Side-chain requirements of a nanobody interface with a bacterial DUF3791 protein

The surface that the nanobody covers on its target, a bacterial DUF3791 domain-containing protein, consists of helical segments and a short connecting loop. It is rich in acidic side chains, with hydrophobic residues among them. Every structure and outcome described here is a computational prediction, and none is a measurement.

Target sequence: MLTKQRRNIINFMVACINEFSSKFGLSTTEAFDYLHKYNGIAFIKDHYEVEHCLGLEDTIEDLVVVCKNNGGLLT

Starting nanobody sequence: QVQLQESGGGLVQAGGSLRLSCAASGNTSGIRVMGWYRQAPGKEREFVAAINTRGNTAYADSVKGRFTISRDNAKNTVYLQMNSLKPEDTAVYYCASPAHGYWGQGTQVTVSS

Residues are numbered sequentially along each chain, not by an antibody scheme. At the outset, binder R32 and V33 in CDR1 face the target's L54 and the acidic patch of E57, D58 and E61. In CDR2, N52 meets target D58 and A58 meets target C53, while framework F47 rests against target E49 and V50. The CDR3 residues P98, A99 and H100 cover target F43, H47, D62 and V65. All mutations are in the binder, and each variant is built on and compared with the reference, the best design so far.

(1) The first variant combines N52L, A58G and H100F. N52 hydrogen-bonds to target D58, A58 lies against target C53, and H100 against target V65. Predicted binding deteriorates sharply. No reliable binding mode emerges, so the new contacts cannot be described and no single mutation can be blamed.

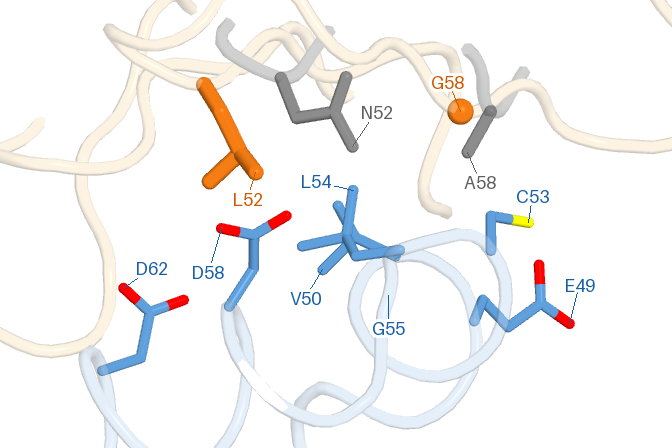
N52L and A58G near target V50, C53, L54 and D58, with old side chains in gray, new ones in orange and target residues in blue. Only one of the repeated predictions is pictured each time, with dashes for its possible hydrogen bonds; only those that persist from model to model count as bonds in the text.

(2) A99L enlarges the CDR3 alanine that sits against target F43 and D62. All told, this variant is predicted to bind more weakly. Leucine keeps the same partners, but binder H100 leaves target V65, and R32 trades its salt bridge with target D58 for one with D62. The extra bulk probably displaces neighbouring parts of the interface.

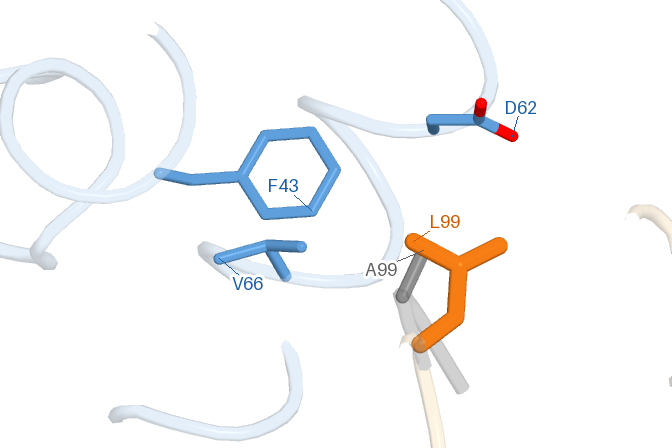
A99L with target F43, D62 and V66.

(3) Y59H replaces a CDR2 tyrosine that only grazes target E49. The variant performs like the reference in the prediction and is not retained. Histidine makes no lasting contact with the target, consistent with a peripheral position.

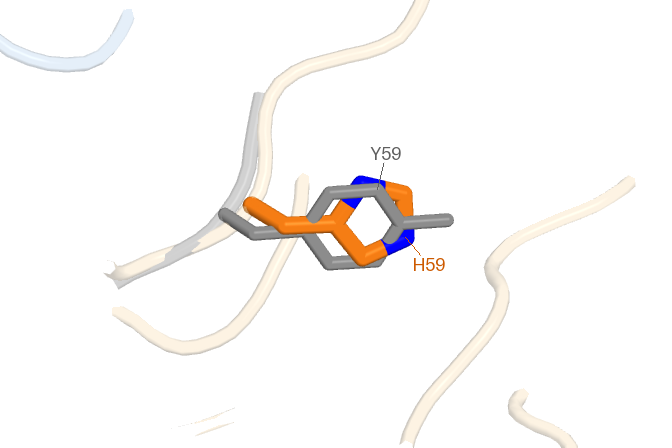
Y59H, with no target residue near enough to be drawn.

(4) The next mutation is N56K, at a CDR2 asparagine that brushes target C53 and L54. The result is a tighter predicted binder, which becomes the reference. Lysine hydrogen-bonds to the backbone of target C53 and lies against target L54. Its length probably brings the loop within reach, and its positive charge may suit the acidic surface.

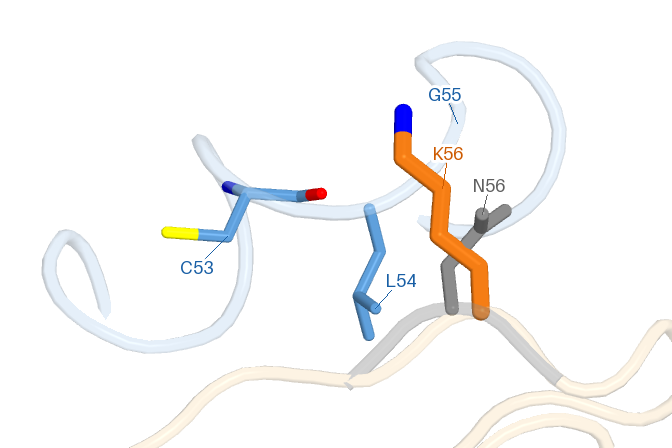
N56K with target C53, L54 and G55.

(5) R32H changes the CDR1 arginine that forms salt bridges with target E57 and D58 and leans on E61. The mutation is predicted to destabilize binding. Histidine retains only the E61 contact, although binder V33 now settles against target D58. Being shorter and mostly uncharged, it appears unable to replace the salt bridges in this arrangement of the complex.

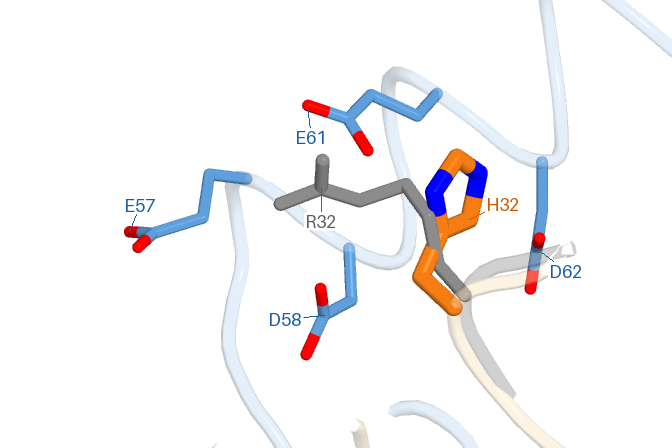
R32H with target E57, D58, E61 and D62.

(6) K56S shortens the lysine that engages the backbone of target C53 and the side of target L54. Modelled binding deteriorates. Serine loses the hydrogen bond and scarcely reaches L54, which supports the idea that length matters here in the current pose.

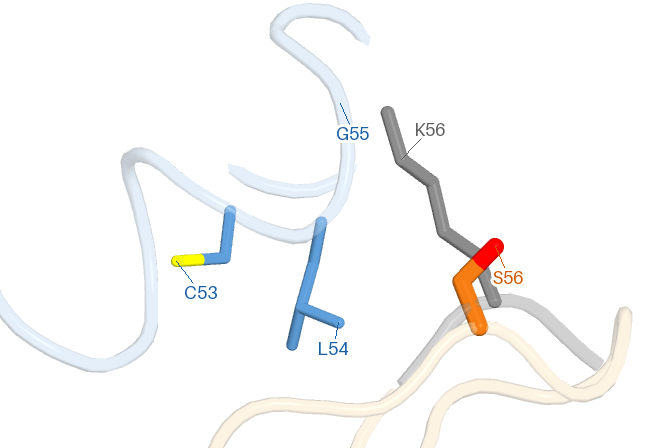
K56S with target C53, L54 and G55.

(7) A99S adds a hydroxyl to the alanine beside target F43 and D62. The variant is expected to bind far more weakly. Serine keeps both contacts and even gains a hydrogen bond to D62, so the contacts alone do not explain the loss. One possibility is that burying a polar group beside F43 costs more than the new bond returns.

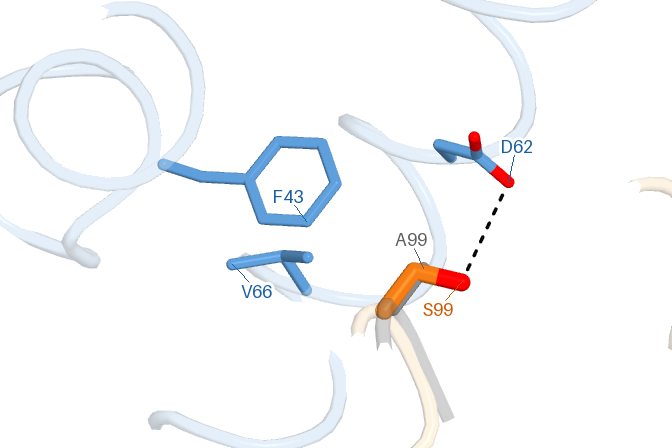
A99S with target F43, D62 and V66.

(8) R32N puts a neutral amide in place of the arginine paired with target E57 and D58. This binder is predicted to underperform the reference. Asparagine hydrogen-bonds to target D58 and E61, but these neutral interactions seem a poor exchange for salt bridges.

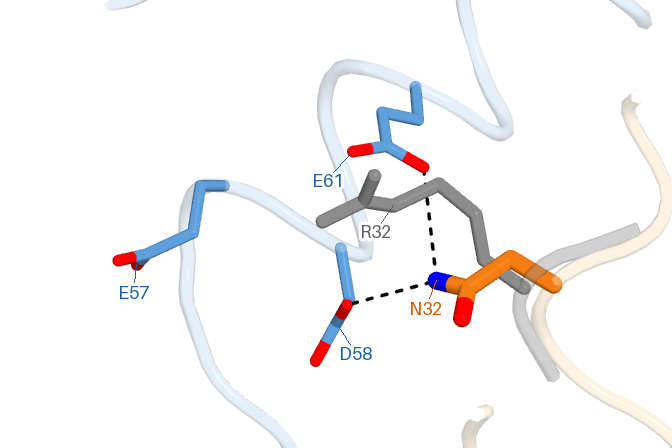
R32N with target E57, D58 and E61.

(9) R32Y, T57E and A58N are evaluated together. R32 holds the salt bridges just described, T57 in CDR2 lightly touches target C53 and L54, and A58 rests on C53. The result is a much looser predicted binder. Y32 retains only target E61, and binder E57 remains marginal. N58 hydrogen-bonds to the backbone of target E49 and contacts target C53 and L54. Elsewhere, binder Y37 reaches target V50, and N52 bonds to the backbone of target L54. Lost salt bridges and added negative charge may outweigh these gains, but the three effects cannot be separated.

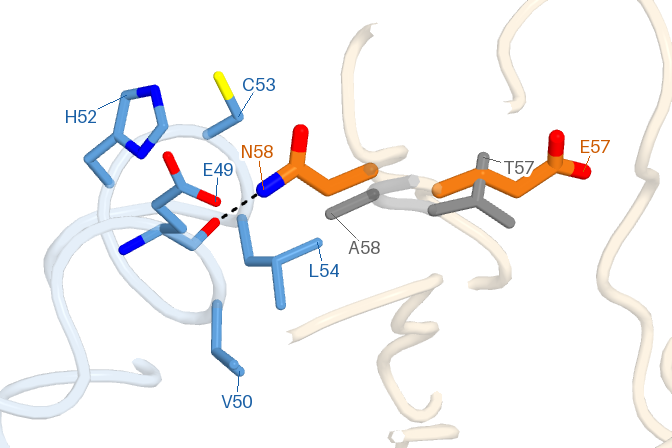
A58N and T57E with target E49, V50, C53 and L54.

(10) A99P introduces a rigid ring at the alanine contacting target F43 and D62. The predicted effect on binding is destabilizing. Proline preserves both contacts and adds target V65 and a backbone hydrogen bond to target N69, so the contacts again offer no explanation. With leucine and serine also disfavored, the site seems to want a small, nonpolar residue that leaves the backbone unconstrained.

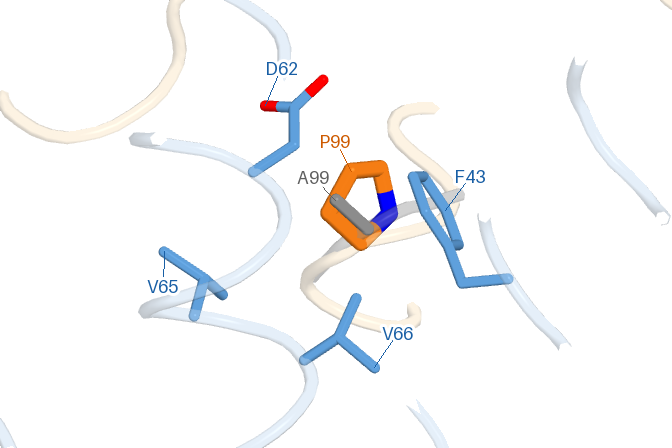
A99P with target F43, D62, V65 and V66.

(11) A50E replaces a CDR2 alanine that makes only slight contact with target V50. Predicted binding improves, and the variant becomes the reference. Glutamate hydrogen-bonds to target H47 and lies along V50, and the nanobody shifts on the target. Binder R32 gives up its salt bridge to target E57, forms one with E61, and presses against target L54 and D58. Binder V33 leaves target L54, and F47 leaves target E49. The H47 bond plausibly anchors the new pose, showing how an acidic residue can suit an acidic target when it has a local partner.

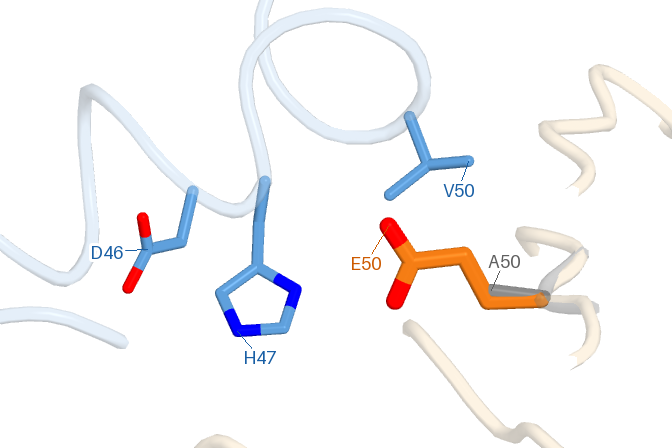
A50E with target D46, H47 and V50, the old binder being superimposed on the new pose.

(12) This variant combines R32H, R54L and K56N. In the shifted pose, R32 forms salt bridges with target D58, E61 and D62 and touches target L54. Binder R54, in CDR2, bonds to the backbone of target C53 and also touches target L54, while K56 pairs with target E49 and contacts C53. The variant outperforms the reference in the prediction and replaces it.

H32 lies against target L54, D58, E61 and D62, hydrogen-bonding to the last two. Binder L54 meets target L54, N56 keeps the C53 contact, and binder E50 fits more closely against target H47. Close packing may compensate for the lost charge pairs, though no mutation can be credited individually. R32H alone was unfavorable earlier, so either the new pose or the accompanying mutations probably matter.

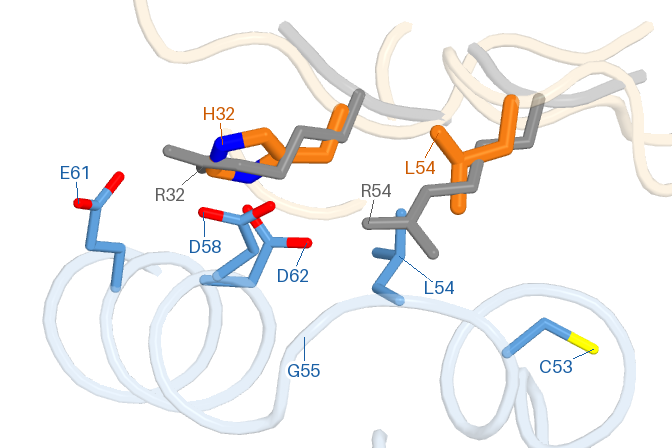
R32H and R54L with target C53, L54, D58, E61 and D62.

(13) E50S shortens the glutamate that bonds to target H47 and rests against H47 and V50. A looser binder is predicted. Serine loses H47 and hardly reaches V50, much like the original alanine, which suggests that this position needs length and a hydrogen-bonding tip.

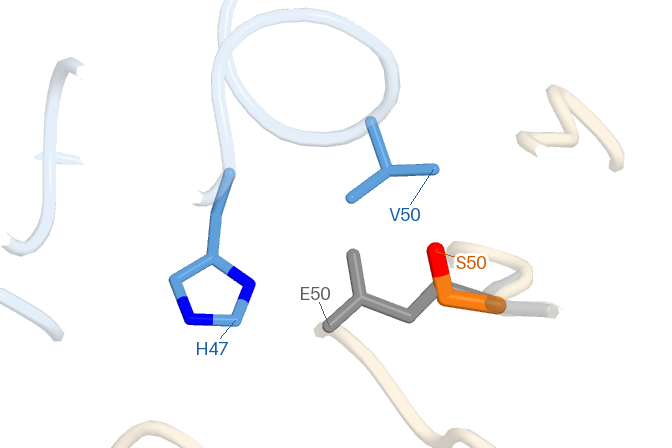
E50S with target H47 and V50.

(14) H32Y exchanges the histidine that contacts target L54, D58, E61 and D62 for a larger ring. The mutation is predicted to be neutral for binding, and histidine is kept. Tyrosine loses D62 but preserves the other contacts and the hydrogen bond to E61. Either polar aromatic residue appears to suit this pose.

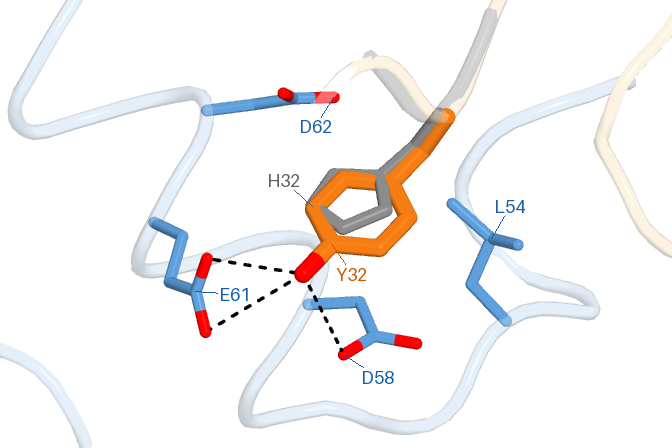
H32Y with target L54, D58, E61 and D62.

(15) N52Y enlarges the asparagine that now bonds to the backbone of target V50 and nestles against target V50 and L54. Computed binding deteriorates greatly. The complex can no longer be modelled with confidence, perhaps because the ring neither fits this space nor reproduces the backbone bond.

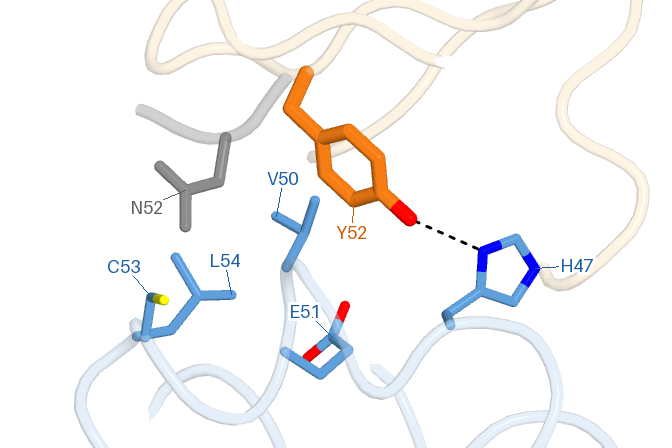
N52Y with target H47, V50, C53 and L54.

(16) H32R, N52L and A99G are introduced together. H32 spans target L54 and the acidic patch, N52 holds the backbone of target V50, and A99 contacts target F43 and D62. The variant is predicted to bind far more weakly, and no dependable pose is found. The cause cannot be isolated, although every variant that replaces N52 shares this result.

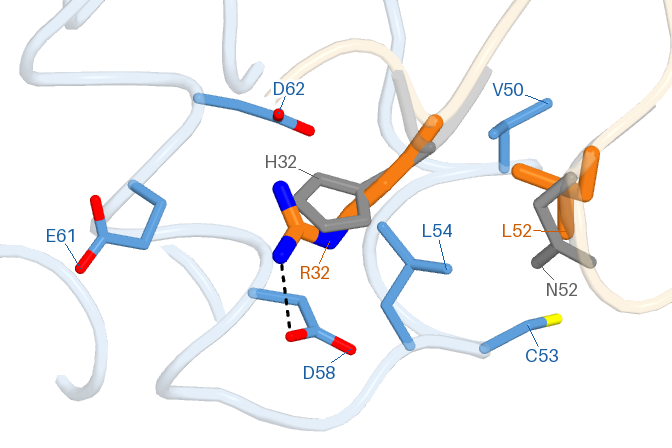
H32R and N52L with target V50, L54, D58, E61 and D62.

The best design overall is variant 12, which has a confidently modelled interface and is predicted to bind far better than the starting nanobody. It differs from the start by R32H, A50E and R54L, position 56 having returned to asparagine.

Final nanobody sequence: QVQLQESGGGLVQAGGSLRLSCAASGNTSGIHVMGWYRQAPGKEREFVAEINTLGNTAYADSVKGRFTISRDNAKNTVYLQMNSLKPEDTAVYYCASPAHGYWGQGTQVTVSS

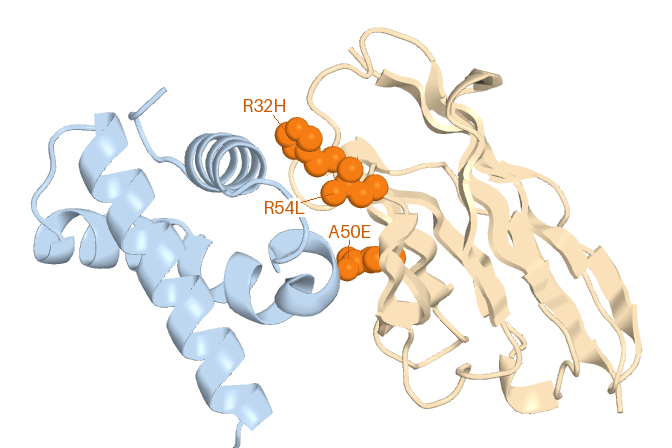
The whole final complex, with the target in pale blue, the binder in pale orange and the side chains that differ from the start as orange spheres.

Against this target, the predictions favor a glutamate at binder position 50 to reach target H47, an asparagine at 52 against the backbone of target V50, and an alanine at 99 beside target F43 and D62. Position 32 depends on context: arginine is preferred in the original pose, whereas histidine and tyrosine serve comparably across target L54 and the acidic patch in the final one. Binder L54 and N56 cover the target's C53 and L54, although their individual value is untested, and lysine at 56 is favored in the original pose. V33, A58, P98 and H100 complete the interface. The predictions argue against a short side chain at 50, a bulky replacement at 52, and a larger, polar or rigid residue at 99, even when it adds a hydrogen bond.